# Mutating a minibinder against a YbjN domain-containing protein

The target is a YbjN domain-containing protein.

Target sequence: MAMVGLFWITETSVYVGAEPEGYGRSVRLTADGVEALGTDQRGSWAWVDVRALGVHCAPVRSGSRWMVGAAVSTVLDAALGGGEVPPVFEVHVEDEDGTTELDTYSAALHGYATFEYDLSVMLLQRFVTGIANVSVLLDWGRAHAVEGTPGREAREALLRQWMEA

Starting minibinder: GPEDLNDDDLLDAVFDNAELTLMFRRRYKRNIGTRAGAAYFAAYISYMARFFDAVAEHERREAQ

Predicted complex (target, then binder):
Amino acid sequence: MAMVGLFWITETSVYVGAEPEGYGRSVRLTADGVEALGTDQRGSWAWVDVRALGVHCAPVRSGSRWMVGAAVSTVLDAALGGGEVPPVFEVHVEDEDGTTELDTYSAALHGYATFEYDLSVMLLQRFVTGIANVSVLLDWGRAHAVEGTPGREAREALLRQWMEA
Amino acid sequence: GPEDLNDDDLLDAVFDNAELTLMFRRRYKRNIGTRAGAAYFAAYISYMARFFDAVAEHERREAQ
Repeated sequence: MAMVGLFWITETSVYVGAEPEGYGRSVRLTADGVEALGTDQRGSWAWVDVRALGVHCAPVRSGSRWMVGAAVSTVLDAALGGGEVPPVFEVHVEDEDGTTELDTYSAALHGYATFEYDLSVMLLQRFVTGIANVSVLLDWGRAHAVEGTPGREAREALLRQWMEA
Repeated sequence: GPEDLNDDDLLDAVFDNAELTLMFRRRYKRNIGTRAGAAYFAAYISYMARFFDAVAEHERREAQ
């Protein structure tokens, strides 16, 4: 599995934010549309019916050197048996009936890099308009997700490439 | 290695490796005793090693 921007990509699936853990809330993207997952969050929208897709309150990091100490403390606390609850953010799906607010968990506890966040939001808008297609991300996941998360430069290149699919 | 990265790429490596360490740890803990859990544990250890290598290089540069 691989984290590329806001997208969590497995060999079979694409999520906005983290993939579901058990019956937890998540947002899955398919070639056919958007799926809301979770015991108290269910829904499905075909791409043709989606008028807008927005991301709200996602954690975005500055990458400041002032945060290195916090990252060290967090990793050490986890290694000593501590745990963290990932931040929640929202995906807003607009159709002819209005806007539905979906919850998902951030895969990035300290926030997504700004450039990846910006490119990911643009890519989501392109899925809505049909300029880009989720099937390209699914194809990439089938071929490469087992190899893990690419480096920063490769992730940027993938997001830019997918916007023009 | 981390010593070949510029300052901005080094910081990105610190944060990226921290996030992957924590993510694979959560997956491991939910899958203890399974083949998938063993793979998640190996990934967790690998990213943690990369994380601390990046932190050590960052600390070396800050001491200069």

Nothing here has been measured at the bench: the structures and all effects on binding are computed predictions.

## Candidate 1: L11F

The L11F mutation ranks worse than the starting design, which remains the incumbent. L11, on the binder's first helix, rests against the target's R65. With phenylalanine there, the binder cannot be placed reliably on the target, so there are no trustworthy new contacts to compare. A rigid ring may fit less well than leucine, but that is only an inference.

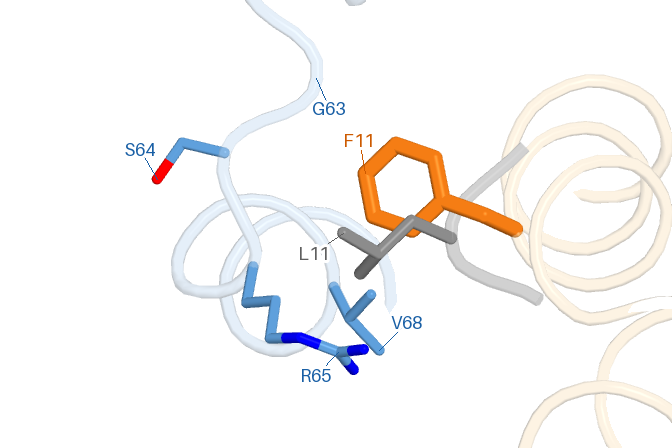
L11F near target residues G63, S64, R65 and V68, with the old side chain in gray, the new one in orange and the target's residues in blue. In every panel, a dashed line is a polar contact in that particular model; the text counts only contacts that most of the models share.

## Candidate 2: H58F

H58F leaves the modelled interaction about where it was. H58, on the binder's second helix, touches the target's V68. Phenylalanine keeps that contact and also reaches R65, while the binder's L11 picks up the target's G63. The added contact brings no clear benefit, and the mutation is not kept.

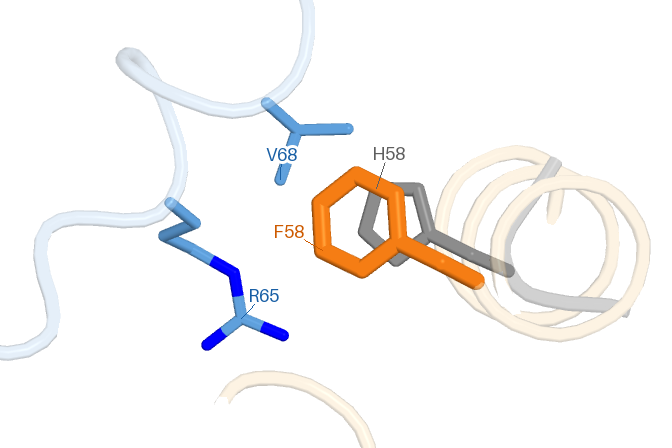
H58F beside the target's R65 and V68.

## Candidate 3: H58L

With H58L, the ranking is again essentially unchanged, and the incumbent stays. Like phenylalanine, leucine meets the target's R65 as well as V68. Since histidine, an aromatic hydrocarbon and an aliphatic side chain all perform alike, extra hydrophobicity seems to buy little at this position.

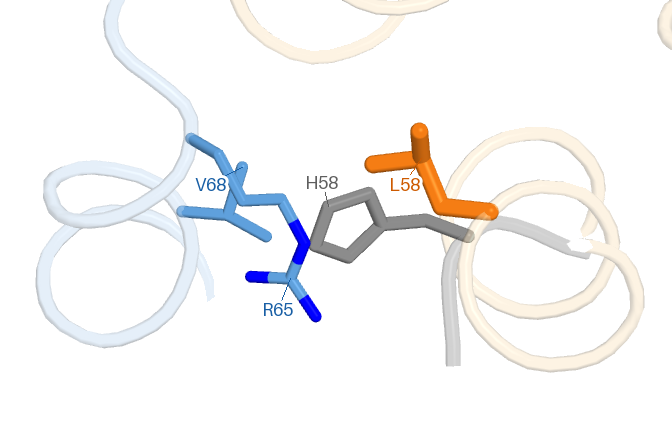
H58L with target residues R65 and V68.

## Candidate 4: L11Q

The modelled interaction gets weaker with L11Q, so leucine stays. As with phenylalanine, the predicted complex is too uncertain to say what replaces the contact with the target's R65. Both a larger aromatic and a polar residue do worse, which suggests that leucine's combination of shape and nonpolar character matters, either to the interface or to the binder's own fold.

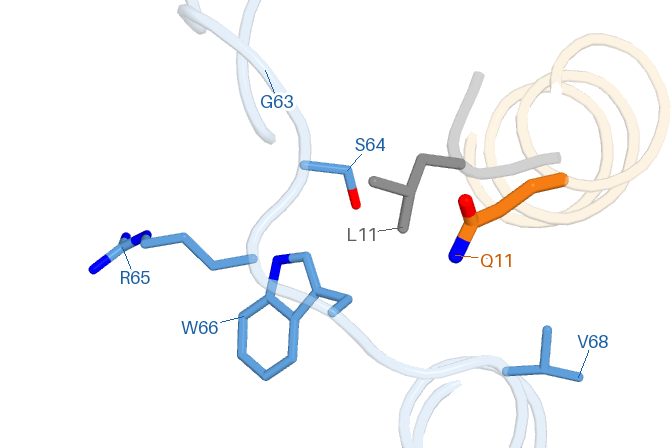
L11Q near the target's G63, S64, R65, W66 and V68.

## Candidate 5: M48I

M48I ranks about level with the incumbent and is not carried forward. Methionine and isoleucine both lie against the target's V75 from helix 2. Elsewhere, the binder's R25 gains contact with the target's A79 and loses a hydrogen bond to the backbone of G82. V75 appears to accept either hydrophobic partner.

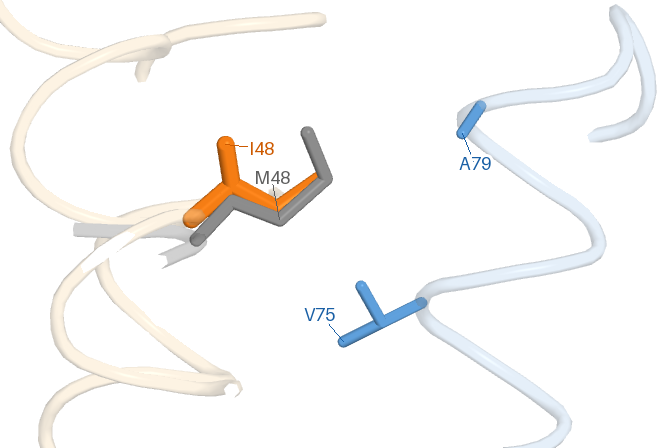
M48I next to target residues V75 and A79.

## Candidate 6: F15I

F15I makes no real difference to the ranking, and phenylalanine stays. The binder's F15 spreads across the target's R61, G63, M67, V68 and A71, whereas isoleucine reaches only R61 and M67. The binder's M48 also loses the target's V75.

In exchange, the binder's F24 meets the target's W8, and its R27 forms a hydrogen bond to the backbone of the target's E19. Those gains may offset the losses. A residue with a broad footprint is not necessarily irreplaceable.

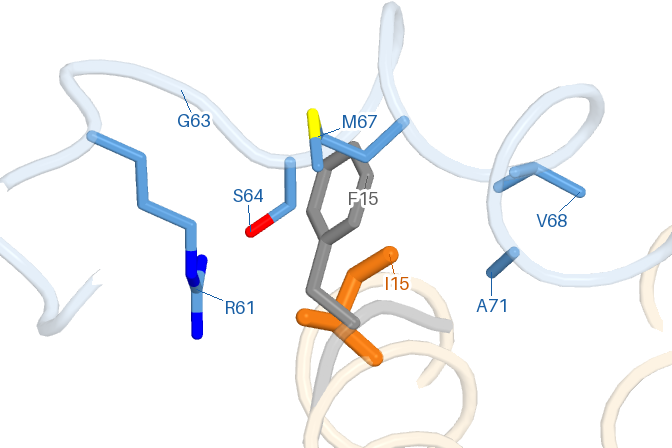
F15I among the target's R61, G63, S64, M67, V68 and A71.

## Candidate 7: D9E

The modelled interaction holds steady with D9E, which is not adopted. The binder's D9 forms a salt bridge with the target's R152. Glutamate, one methylene longer, loses that bridge and brings its negative charge close to the target's E153. That sounds unfavorable, so the lack of a penalty suggests that the original bridge contributes little overall.

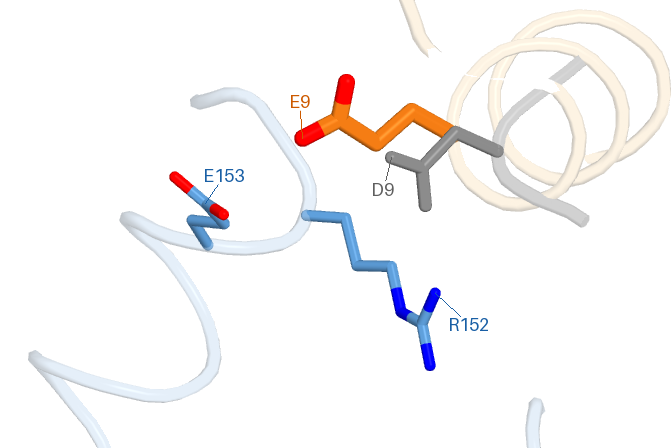
D9E beside target residues R152 and E153.

## Candidate 8: Y40F

Y40F ranks about the same as the incumbent, which keeps its place. Tyrosine on helix 2 touches the target's M1, while phenylalanine, lacking the hydroxyl, has no consistent contact with the target. The binder's R26 also settles against the target's E21. The contact between position 40 and M1 looks dispensable.

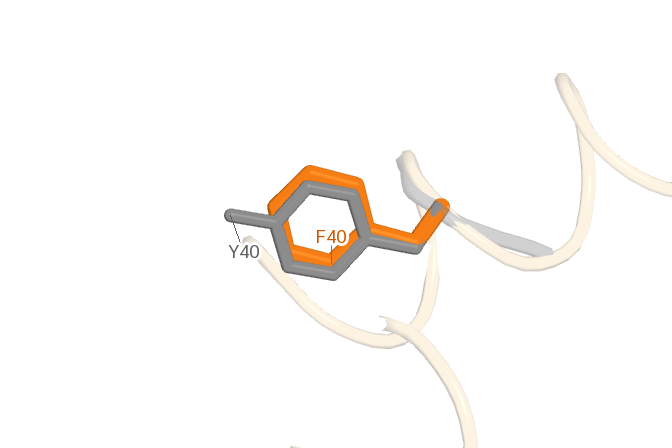
Y40F, with the old binder overlaid on the new pose and no target residue near enough to draw.

## Candidate 9: D12E

D12E has no clear effect on the modelled interaction. The binder's D12 both lies against the target's R152 and forms a salt bridge with it, and glutamate keeps only the packing. As at position 9, a bridge to this arginine can go without an evident cost. The starting design is still the incumbent.

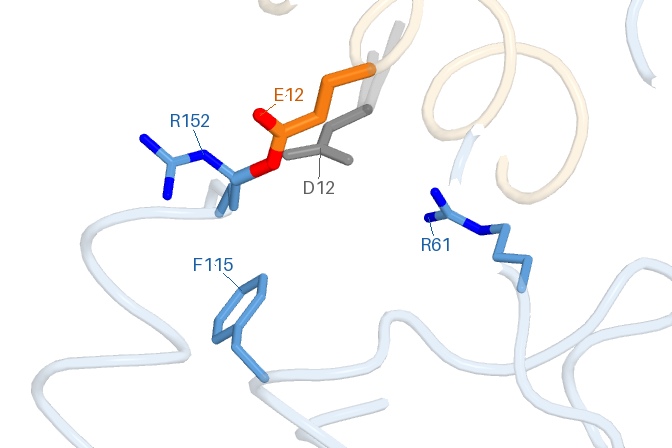
D12E with the target's R61, F115 and R152.

## Candidate 10: E19S

With E19S, the modelled interaction gets much stronger, and this candidate becomes the incumbent. The binder's E19, on helix 1, lies against the target's A108, L109 and H110. It hydrogen bonds to the backbone of L109 and H110, and also to the H110 side chain. Serine retains just the contact with A108 and the backbone bond to L109.

The neighbors change too. The binder's M23 now reaches the target's A18 and A107, while its L22 loses the target's T74. A plausible reading is that glutamate is too bulky against this loop, or too costly to strip of water. Serine supplies a backbone hydrogen bond without a charge and may let M23 seat more fully. Hydrogen bonds are worth having only if they repay the cost of fitting in the group that makes them.

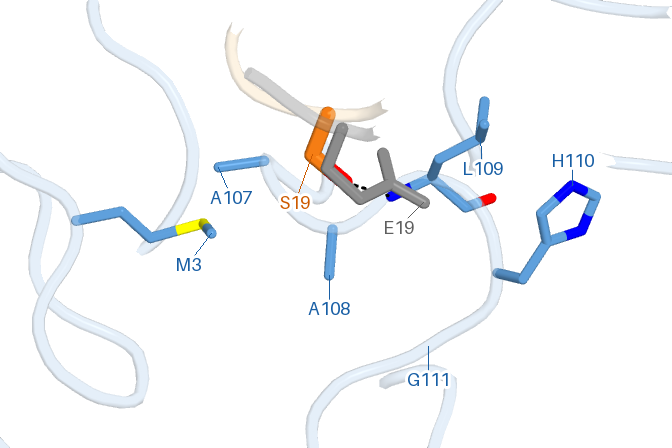
The binder's E19S beside target residues M3, A107, A108, L109, H110 and G111.

## Candidate 11: F52Y

Added to the E19S incumbent, F52Y ranks worse and is dropped. The binder's F52 sits against V75 and L76 on a target helix, but tyrosine only grazes L76. The binder also loses the contacts of M48 with the target's V75 and of M23 with its A18, and the binder's D16 ends up near the like-charged target residue E116.

There are gains, as the binder's L22 recovers the target's T74 and its Y47 hydrogen bonds to the target backbone at T149, but they do not compensate. The hydroxyl probably suits this nonpolar surface poorly and unsettles the surrounding packing.

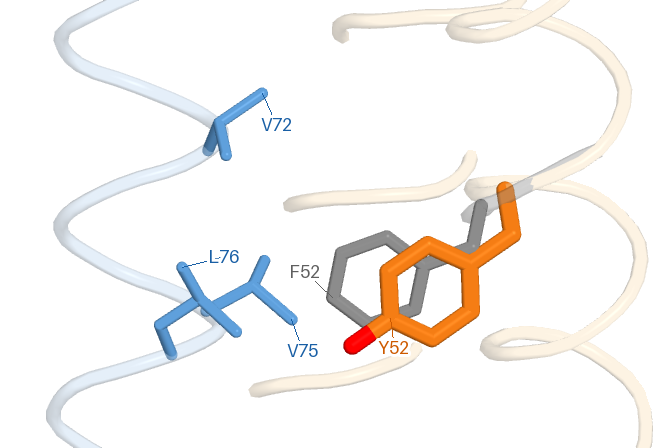
F52Y with the target's V72, V75 and L76.

## Candidate 12: R30A

R30A ranks better, making E19S+R30A the incumbent. The binder's R30 lies against the target's E21 and forms a salt bridge with it. Alanine makes no lasting target contact, but the binder's R27 gains a hydrogen bond to the backbone of the target's P20.

Why would removing a salt bridge help? The binder's R26, R27 and R30 all face the same acidic loop, so removing one may ease charge crowding and let R27 settle. Alanine also favors helix formation. Either explanation is an inference.

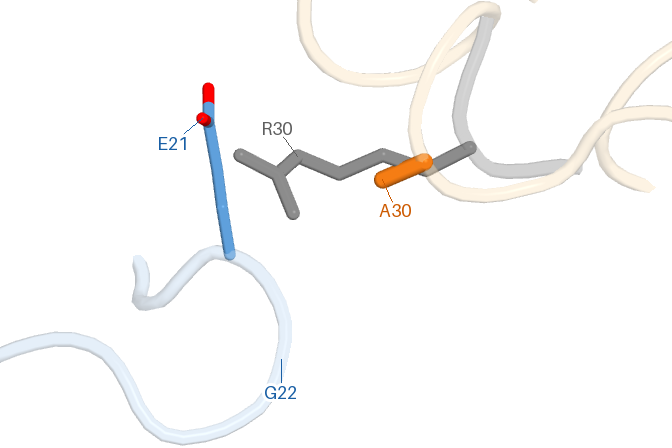
R30A near target residues E21 and G22.

## Candidate 13: M23R

M23R makes the modelled interaction far weaker and is rejected. The binder's M23 nestles among the target's W8, A18 and A107. Arginine keeps W8 but gives up both alanines, forming a salt bridge with the target's E21 instead. The binder's R27 loses its bond to the target's P20 and its F15 loses G63, although its R26 gains a bond to the target backbone at E84.

This site seems to need a flexible, nonpolar side chain. A charged group probably fits it poorly, and it also returns positive charge to an arginine-rich stretch of the binder.

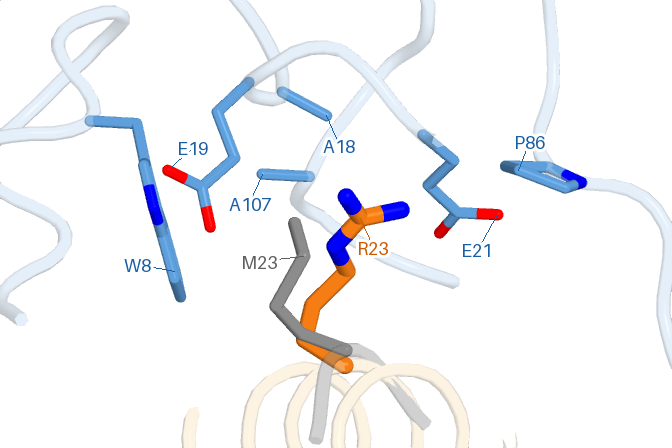
M23R among the target's W8, A18, E19, E21, P86 and A107.

## Candidate 14: E62L

The ranking hardly moves with E62L, so the incumbent stands. E62, near the end of the binder's second helix, forms a salt bridge with the target's R65, which leucine merely brushes. This ion pair appears to add little, perhaps because water competes well for both charges.

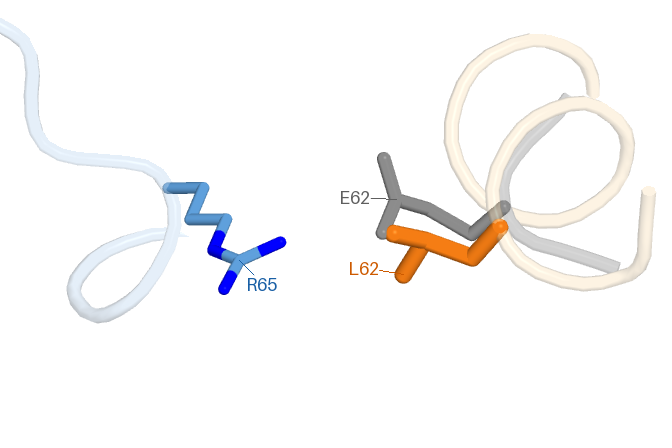
E62L beside the target's R65.

## Candidate 15: F51H

F51H ranks worse and is not kept. Both rings contact the target's A71, V72 and V75, and with histidine the binder's L22 even gains the target's T74, V75 and A78. The contacts alone therefore do not explain the result. The likely difference is chemical: histidine is smaller and more polar, and these target side chains offer its nitrogens no hydrogen-bonding partner.

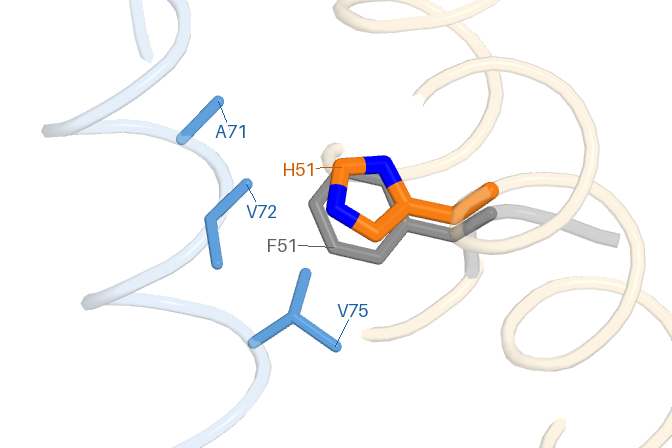
F51H against target residues A71, V72 and V75.

## Candidate 16: D9R

D9R strengthens the modelled interaction, and the incumbent becomes D9R+E19S+R30A. Aspartate's salt bridge with the target's R152 gives way to one between arginine and the target's E153. The new side chain also lies along R152, despite their like charges.

Arginine's length may let it pack there while pairing with E153. That reading fits D9E, which also gives up the R152 bridge at no clear cost but presents a negative charge to E153 and gains nothing.

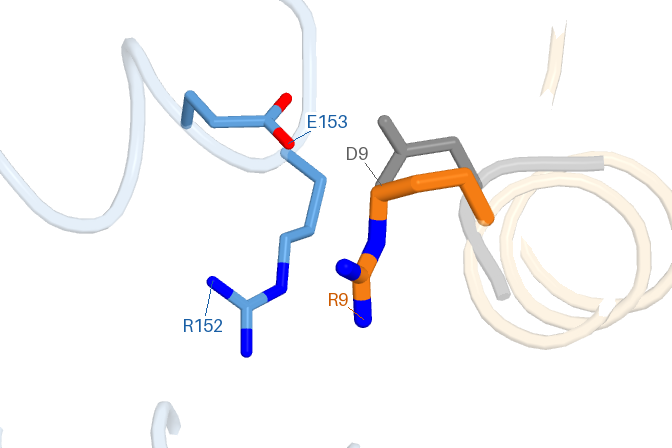
D9R with the target's R152 and E153.

## Candidate 17: R25Y

The R25Y candidate ranks worse than the incumbent, so arginine stays. In the incumbent, the binder's R25 touches the target's A78, hydrogen bonds to the backbone of A78 and G82, and forms a salt bridge with E84. Tyrosine preserves only the interactions with A78. It probably falls short because a neutral ring with one hydroxyl cannot replace a charged group that donates hydrogen bonds in several directions.

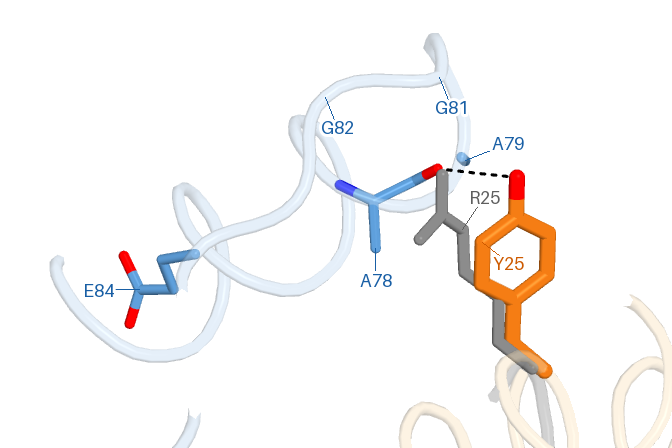
R25Y near target residues A78, A79, G81, G82 and E84.

## Candidate 18: V55I

With V55I, the modelled interaction gets weaker, and valine is retained. Either residue touches the target's V72, and the only other change is a new contact between the binder's L22 and the target's E84. Nothing there clearly accounts for the loss, though the extra carbon may crowd an already snug fit.

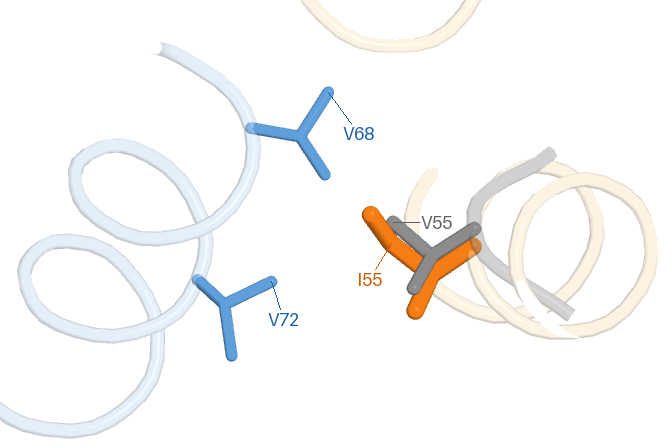
V55I beside the target's V68 and V72.

## The final design: D9R+E19S+R30A

The best design overall is D9R+E19S+R30A. It ranks far better than the start, and its interface is predicted with confidence. Each mutation improves on the incumbent of its time, with E19S making the largest step.

Final sequence: GPEDLNDDRLLDAVFDNASLTLMFRRRYKANIGTRAGAAYFAAYISYMARFFDAVAEHERREAQ

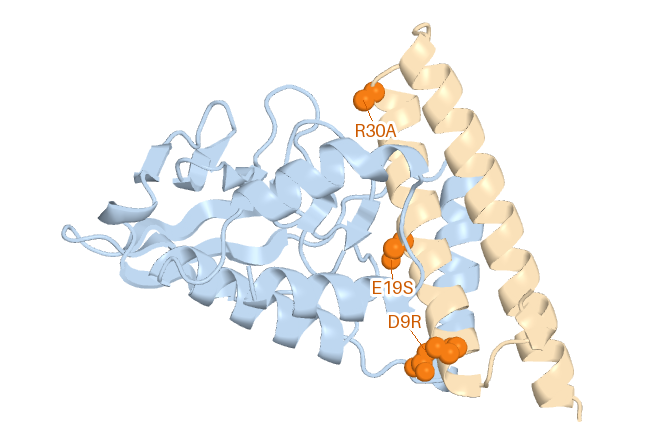
The whole final complex, with the target in pale blue, the binder in pale orange and the side chains of D9R, E19S and R30A as orange spheres.

## What this target wants from a binder

On helix 1, the predictions favor a small, neutral hydrogen-bonding residue at position 19, facing the target's L109 backbone, and a nonpolar methionine at 23 among the target's W8, A18 and A107. They prefer leucine at 11, although the poses of its replacements are uncertain. Arginine is favored at 25, where it reaches the target backbone and E84, and at 9, where it pairs with the target's E153. At 30, alanine does better than arginine.

On helix 2, the predictions favor keeping F51, F52 and V55 against the nonpolar face formed by the target's A71, V72, V75 and L76. Across the binder, positions 12, 15, 40, 48, 58 and 62 tolerate the substitutions tried without benefiting from them.

The changes to avoid, by these predictions, are a positive charge at 23, more polar rings at 51 or 52, extra bulk at 55, tyrosine at 25, and phenylalanine or glutamine at 11. They also give no reason to add salt bridges for their own sake: several can be lost without penalty, and the one that replaces nonpolar packing at 23 comes with a far weaker modelled interaction.